The target was the antitoxin HicB from Rothia dentocariosa.

Target sequence: MSIPREELYTYRVEWSEEDQEFVGTVAEFPSLSCLADSSLDALSGIQQVVLQAIGILGEEGKPVPEPYRLRQEPPTHSQDRFFGW

Starting nanobody, numbered sequentially along the chain: QVQLQESGGGLVQAGGSLRLSCAASGSIRRINIMGWYRQAPGKQRELVAHSFRGGDTDYADSVKGRFTISRDNAKNTVYLQMNSLKPEDTAVYYCNALVNLSSGNVERYWGQGTQVTVSS

In silico complex, binder last:
């Protein structure tokens, strides 16, 4: 039995005053985001984006980022860690 | 709901250059991943390059150092600069995009393809 990797990623939903929309993001894929009219739709949307991105990487034999919550005492990459929660 | 339109393909001599473009139009809220794939006769479609919205890129080993992917997010357009072309680069090149639609759904789209033929 295994837990789907995408369910272990660190997701964030924020309101953007500039865009007047909710923004879903994911710490492990800093280049991905999803805009939506509600916080629930932003969360659902960014999860859909991540699932598709994982599929694309898998088709190409590329590594998929390890969820931060599974890493023990990760080396500090100060800039990378600041976009998380 | 989204159309991808490639351009820039053609016939070129080995050692030459081409620049491919792909413009996305339709009910687009955001494009997360844009990229190029290619398919030669009798072969499976293969990755050439990806461009992520945040600036990350990825290339197939066979094109690294010769091809450069870039994008213009304001125009929803991706480019592939192909230098030092070889006969083995001959293929139909397809644009691909992972799109966050205005409806909120996320879908993957493909272009119709553009032929690139490299003669020796």

All structures and binding effects described here came from computation, and none was measured.

The first mutant changed the nanobody's Asn32 to Phe in CDR1 and Phe52 to His in CDR2. It was predicted to be strongly deleterious, and no reliable complex emerged. In the parent, the starting design, Asn32 hydrogen-bonded to the backbone of HicB Ser33 beside Val49, while Phe52 lay against HicB Ser31. A phenyl ring cannot make that hydrogen bond, though either mutation could have been responsible.

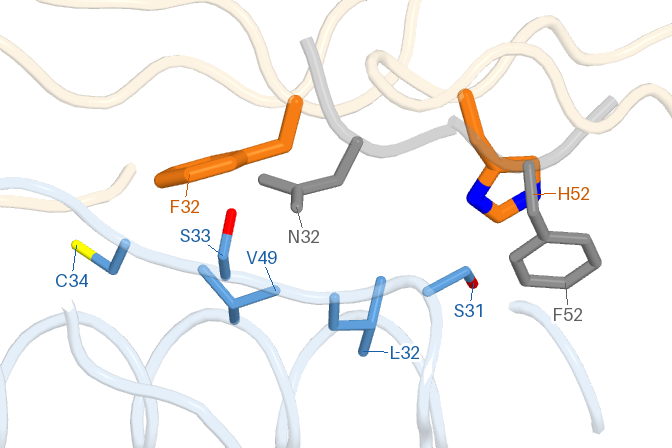
Asn32 to Phe and Phe52 to His near HicB Ser31, Ser33 and Val49, with old side chains gray, new ones orange and target residues blue. These views use one predicted model apiece and draw its polar contacts as dashes; the text counts only contacts that most of the models share.

Arg30 to Lys in CDR1, with Leu98 to Val and Val106 to Pro in CDR3, lowered predicted affinity. Lys30 kept arginine's contacts with HicB Ser33 and Leu35, Val98 still reached HicB Gln52, and Pro106 stayed on HicB Val49 while trading Gln48 for Gly45. The framework's Tyr37 lost its hydrogen bond to HicB Glu60, but these modest shifts did not single out a cause.

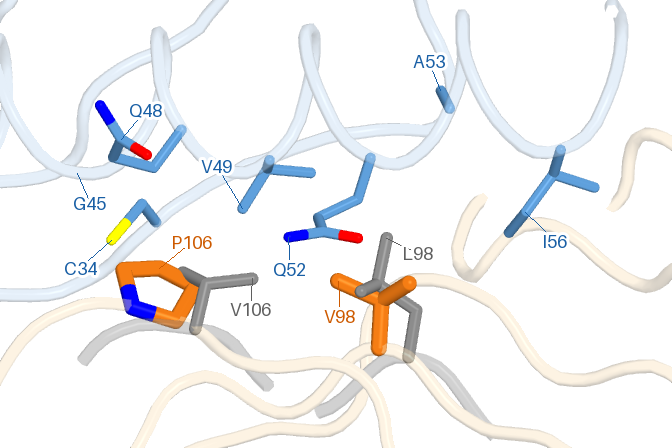
Val106 to Pro and Leu98 to Val near HicB Gly45, Gln48, Val49 and Gln52.

With Asp56 to Ser and Asp58 to Tyr in CDR2, plus Arg108 to Ile in CDR3, predicted affinity fell sharply. The mutant had no dependable pose. Asp56 had only grazed HicB Ser31, but Asp58 and Arg108 had formed salt bridges with HicB Lys62 and Glu59, respectively. Removing those charge pairs together may have contributed.

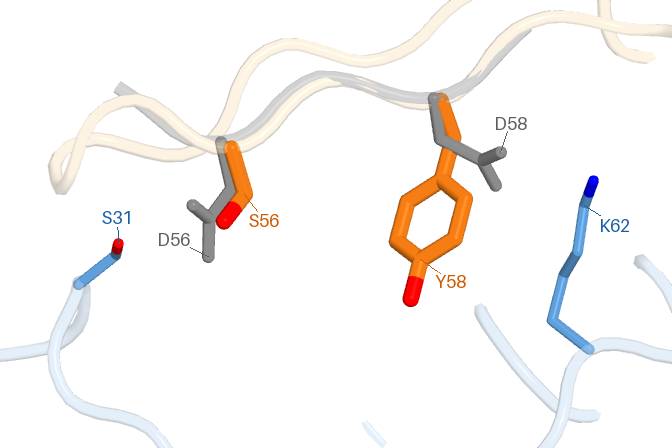
Asp58 to Tyr and Asp56 to Ser, overlaid on the parent's pose near HicB Ser31 and Lys62.

Met34 to Glu in CDR1, Thr57 to Pro in CDR2 and Ser103 to Arg in CDR3 were together predicted to be beneficial, and this mutant became the parent. None of the old residues had steady target contacts, and of the new ones only Arg103 brushed HicB, at the oppositely charged Asp41. Elsewhere, the binder's Arg30 gained a salt bridge to HicB Glu21 and a hydrogen bond to the Leu35 backbone, while its Tyr37 released HicB Glu60. The benefit may have been indirect, through loop shape.

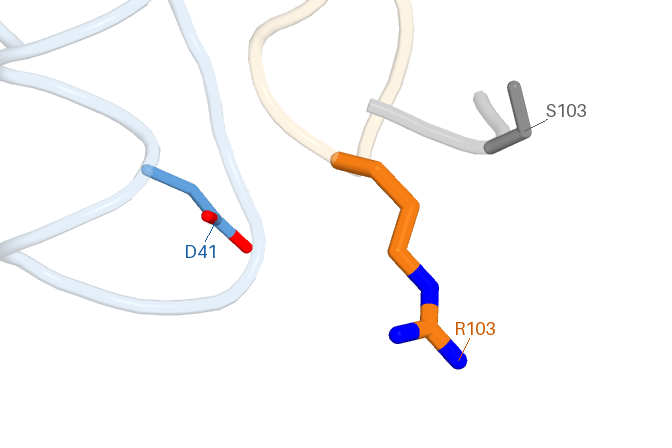
Ser103 to Arg near HicB Asp41, with the old binder overlaid on the new pose.

A mutant carrying Asn32 to Arg, Leu98 to Arg and, also in CDR3, Ser102 to Met was predicted to bind much more weakly. It could not be placed reliably. Asn32 had nestled against HicB Leu32 and Val49, and Leu98 against HicB Val49 and Gln52, so long, charged side chains probably suited this partly nonpolar surface poorly. Ser102 had bonded to HicB Asp37 through backbone atoms, which methionine also has.

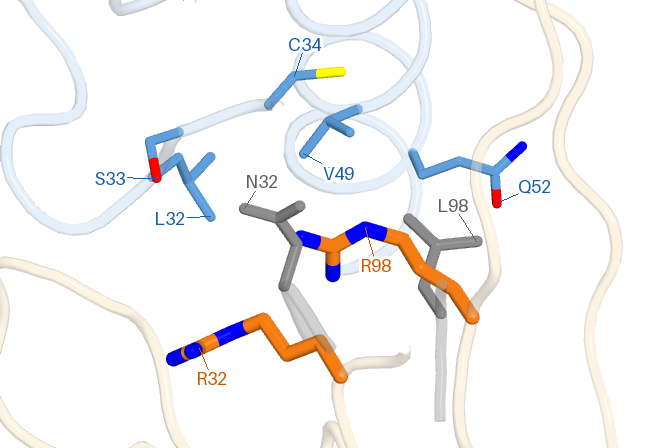
Asn32 to Arg and Leu98 to Arg, overlaid on the parent's pose near HicB Leu32, Val49 and Gln52.

The pairing of Arg53 to Leu in CDR2 with Arg103 to Tyr underperformed in silico. Arg53 had rested on HicB Ser31 and Leu32, whereas the shorter leucine reached only Ser31. Tyr103 skimmed HicB Ala36, Asp37 and Asp41, and the binder's Arg30 switched from HicB Glu21 to Asp19. Losing positive charge against an acidic target was another possible cost.

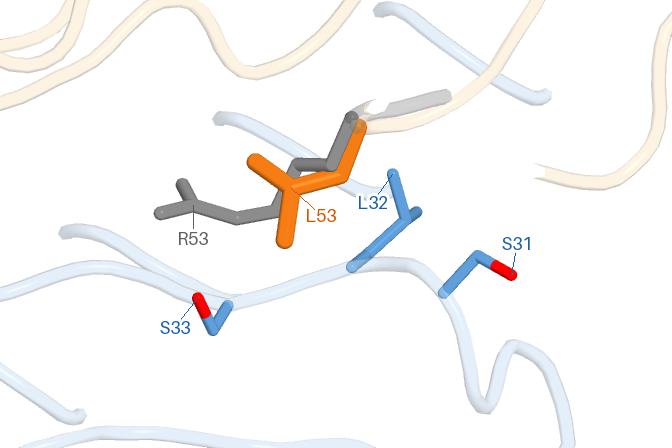
Arg53 to Leu beside HicB Ser31, Leu32 and Ser33.

Asp58 to Gln with Arg108 to Leu was predicted to be neutral, and the parent was retained. Gln58 gave up the salt bridge to HicB Lys62 but also removed a negative charge near HicB Glu60, effects that may have cancelled. Leu108 made no lasting contact, whereas arginine had hydrogen-bonded to HicB Gln52 in this parent. Neither original side chain appeared indispensable.

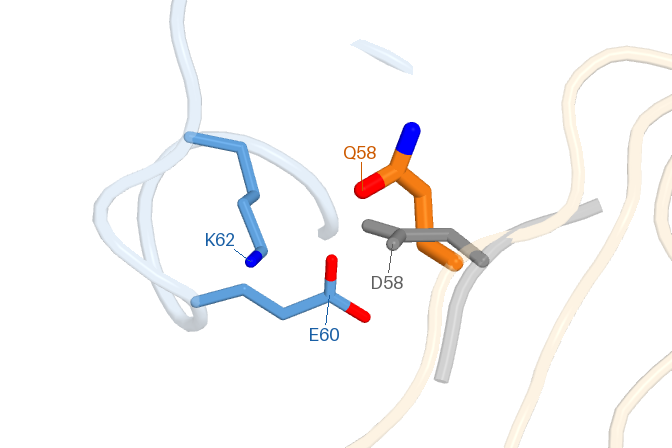
Asp58 to Gln near HicB Glu60 and Lys62.

Predicted affinity rose with Arg29 to Leu and Asn32 to Gln, both in CDR1, and both were carried forward. Arg29 had paired with HicB Glu21 and leaned on Leu35, while Leu29 had no steady partner. Gln32 still hydrogen-bonded to HicB Ser33 and touched Val49. The binder's Arg30, still paired with HicB Glu21, settled against Leu35, and its Tyr37 gained a hydrogen bond to HicB Glu59. Arg30 may thus have made Arg29 redundant.

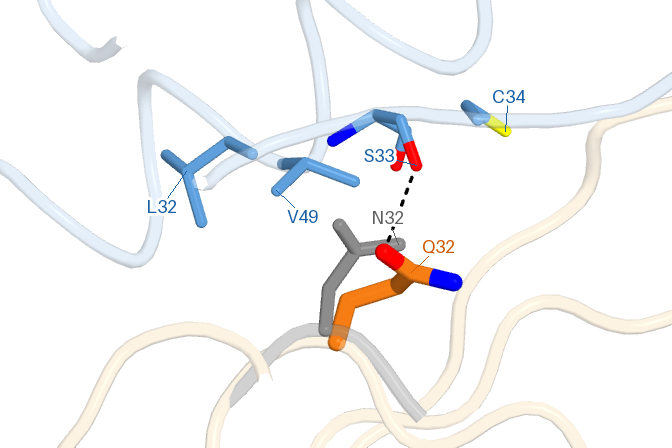
Asn32 to Gln near HicB Leu32, Ser33 and Val49.

Combining Ile33 to Phe in CDR1 with Arg103 to Lys was predicted to be deleterious. Ile33 had fitted among HicB Leu32, Gln52, Ala53 and Ile56, but the ring contacted only Ile56. Lys103 remained as peripheral as arginine, and the binder's His50 and Phe52 lost contact with HicB Ile56 and Phe29, respectively. Reduced packing may have mattered, though neither mutation was tested alone.

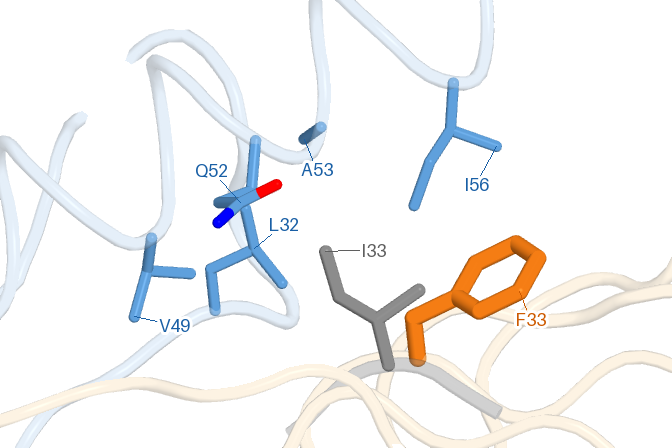
Ile33 to Phe near HicB Leu32, Gln52, Ala53 and Ile56.

The mutant with Leu29 to Arg, Asp58 to Glu and Arg108 to Asn was predicted to bind more weakly. Arg29 recovered its salt bridge to HicB Glu21, while the binder's Arg30 moved to HicB Asp19. Glu58 kept the bridge to HicB Lys62 without sitting close to Glu60. However, Asn108 lost arginine's hydrogen bond to HicB Gln52, and the binder's Tyr37 and Asp56 lost theirs to HicB Glu59 and Ser31.

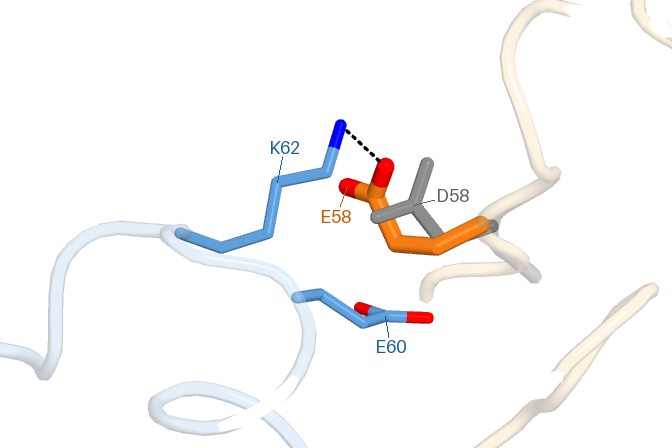
Asp58 to Glu beside HicB Glu60 and Lys62.

When Leu29 to Arg and Asp58 to Glu came instead with Leu98 to Thr, predicted affinity was essentially unchanged, and the parent stayed. Arg29 and Glu58 formed the same salt bridges. The smaller Thr98 kept HicB Gln52 but lost Val49, while the binder's Phe52 gained HicB Leu57. Retaining Arg108 and the Tyr37 hydrogen bond may explain the difference from the previous mutant, although position 98 differed too.

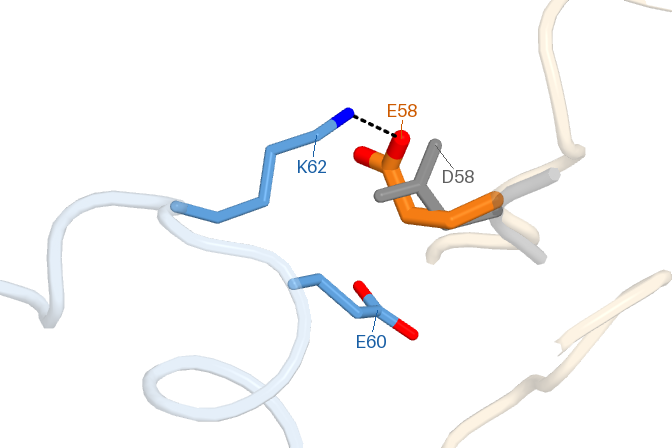
Asp58 to Glu, here in the Thr98 mutant, near HicB Glu60 and Lys62.

Gln32 to Tyr together with Val106 to Thr underperformed badly in silico. No trustworthy pose was found. Tyrosine replaced the amide bonded to HicB Ser33, and threonine added a hydroxyl where valine had met HicB Gln48. As with phenylalanine and arginine earlier, bulk at binder position 32 was a plausible but unisolated cause.

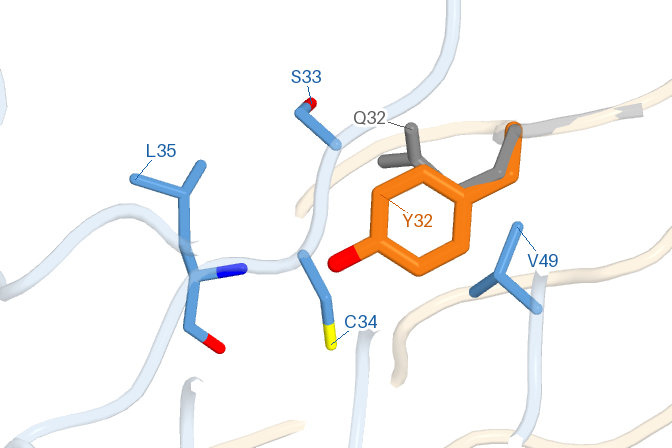
Gln32 to Tyr, overlaid on the parent's pose near HicB Ser33, Cys34, Leu35 and Val49.

Predicted affinity fell after Asp56 to Glu and, in CDR3, Leu101 to Gly. Asp56 had hydrogen-bonded to HicB Ser31, whereas the longer glutamate merely lay against Ser31 and Pro30. Binder position 101 only grazed HicB Leu35 in either form. The lost hydrogen bond, or added loop flexibility from glycine, could account for the decline.

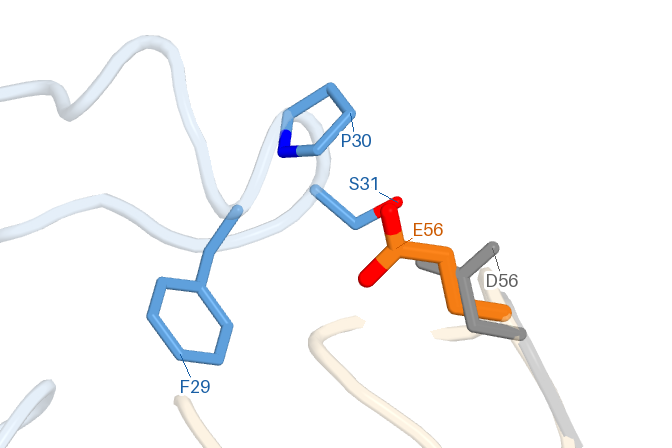
Asp56 to Glu near HicB Phe29, Pro30 and Ser31.

Leu29 to Ser, Gln32 to Asn and Asp56 to Glu were jointly predicted to be deleterious. Ser29 made only faint contact with HicB Glu21 and Leu35, and Asn32 bonded to the backbone of HicB Ser33 while keeping Val49. Glu56 had no steady contact at all. Both mutants with Glu56 had underperformed, suggesting that the shorter aspartate better suited HicB Ser31.

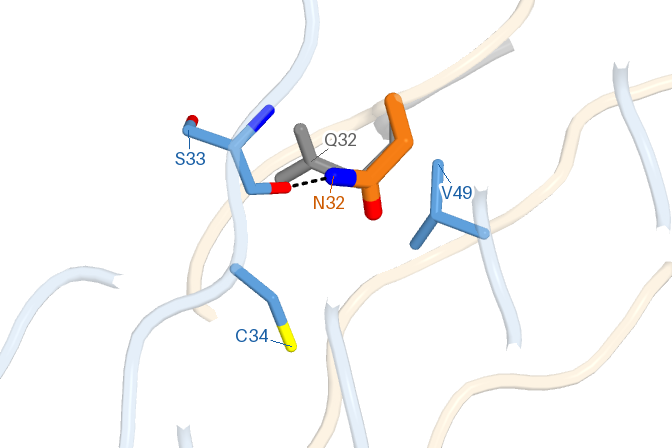
Gln32 to Asn beside HicB Ser33, Cys34 and Val49.

Ile33 to Arg with Leu98 to Val was predicted to weaken binding greatly. The complex could not be modelled with confidence. Arginine brought a charge to the largely nonpolar patch around HicB Leu32, Ala53 and Ile56, and valine shortened the side chain lying on HicB Val49 and Gln52. Since the similarly small Thr98 had been tolerated, Arg33 was the likelier cause.

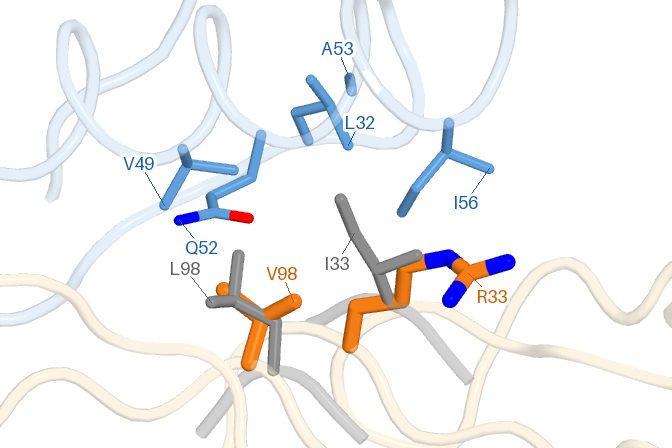
Ile33 to Arg and Leu98 to Val, overlaid on the parent's pose near HicB Leu32, Val49, Gln52 and Ile56.

Mutating Arg53 to Ser, Leu98 to Asp and, in CDR3, Gly104 to Ala caused a large fall in predicted affinity. The pose was left uncertain. Arg53 had hydrogen-bonded to the backbone of HicB Ser31, and Asp98 introduced a charge where leucine had covered HicB Val49. Gly104 had lain close to HicB Cys34, Leu35, Ala36 and Gly45, perhaps leaving little room for a methyl group. Any of these could have contributed.

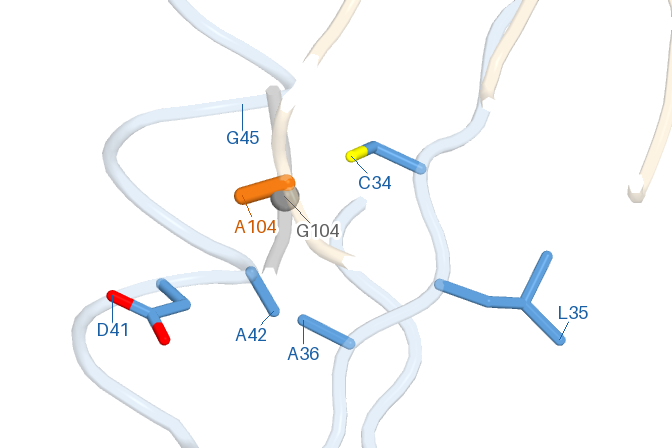
Gly104 to Ala near HicB Cys34, Leu35, Ala36, Asp41 and Gly45.

Gln32 to Asn with Ile33 to Tyr outperformed the parent in silico and replaced it. Asn32 bonded to the backbone of HicB Ser33 and added Leu32 to the Val49 contact. Tyr33 touched only HicB Ile56, giving up isoleucine's broader packing. The binder's Leu29 now reached HicB Leu35, and its Arg30 exchanged HicB Glu21 for Asp19 and Ser33. Asn32 and the similar Phe33 had each appeared in underperforming mutants, so the gain may have depended on the combination.

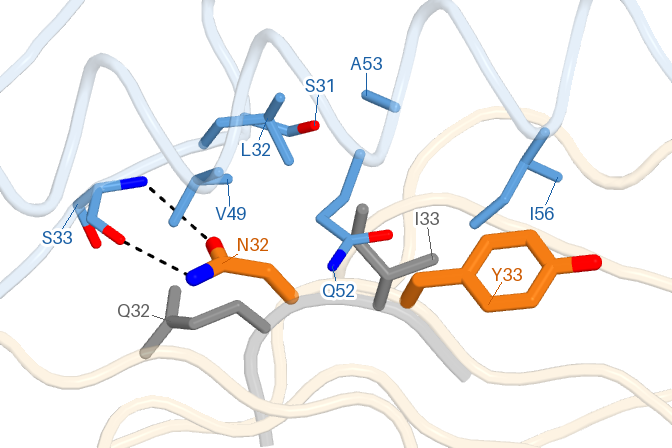
Gln32 to Asn and Ile33 to Tyr near HicB Leu32, Ser33, Val49 and Ile56.

The mutant bearing Leu29 to Ile and Tyr33 to Trp was predicted to bind far more weakly. Ile29 still met HicB Leu35, and Trp33 still met HicB Ile56. Nearby, the binder's Asn32 lost HicB Leu32, and its Phe52 and Arg53 lost their contacts with HicB Ser31. The larger ring or the branched isoleucine may have displaced these neighbours, though the contacts only partly explained so large a drop.

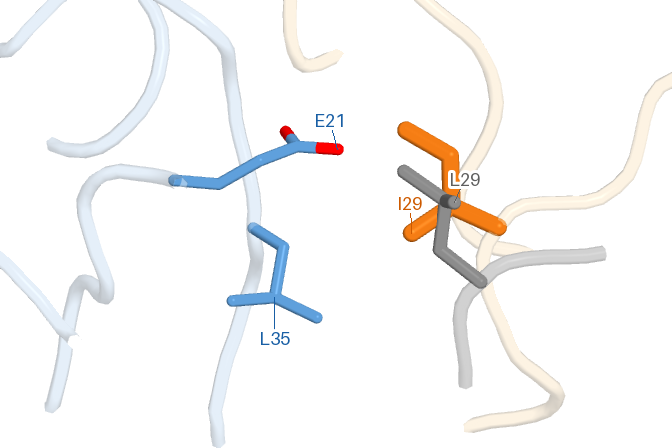
Leu29 to Ile near HicB Glu21 and Leu35.

The best design overall was the mutant that introduced Tyr33. It had a confidently modelled interface and far outperformed the starting nanobody in silico. It carried Arg29 to Leu, Ile33 to Tyr, Met34 to Glu, Thr57 to Pro and Ser103 to Arg, with position 32 back at Asn.

Final sequence: QVQLQESGGGLVQAGGSLRLSCAASGSILRINYEGWYRQAPGKQRELVAHSFRGGDPDYADSVKGRFTISRDNAKNTVYLQMNSLKPEDTAVYYCNALVNLSRGNVERYWGQGTQVTVSS

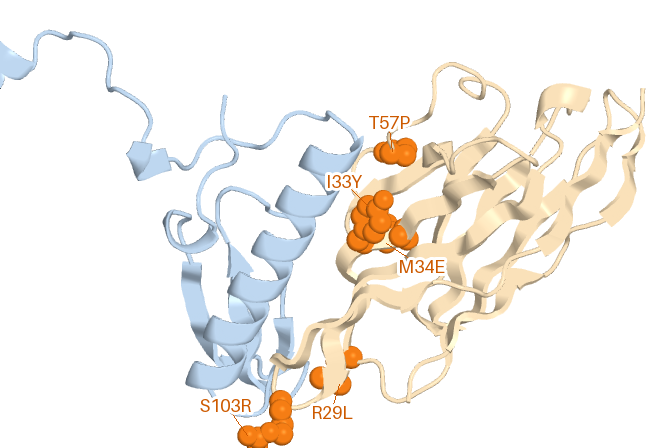
The final complex, with HicB pale blue, the nanobody pale orange and side chains that differ from the start as orange spheres.

The predictions favored a binder that hydrogen-bonded along HicB Ser31 to Leu35 while covering the neighbouring helix. The hydrogen bonds came from binder Arg30, a small amide such as Asn32, the backbone of Phe52, and Asn100. The preferred packing used uncharged side chains: Leu29 on HicB Leu35, Tyr33 on HicB Ile56, Phe52 on HicB Leu32, Ala53 and Leu57, and Leu98 and Val106 around HicB Val49. At the edges, binder Arg30, Asp58 and Arg108 paired with HicB Asp19, Lys62 and Glu59, respectively, although the latter two binder residues could be replaced together at no clear predicted cost.

Because mutations always came in groups, the warnings were inferences. The predictions argued against aromatic residues or arginine at binder position 32, arginine or tryptophan at 33, and charge at 98. They also leaned toward keeping Arg53, Asp56, Arg103 and Gly104. Adding a salt bridge was not by itself enough to raise predicted affinity.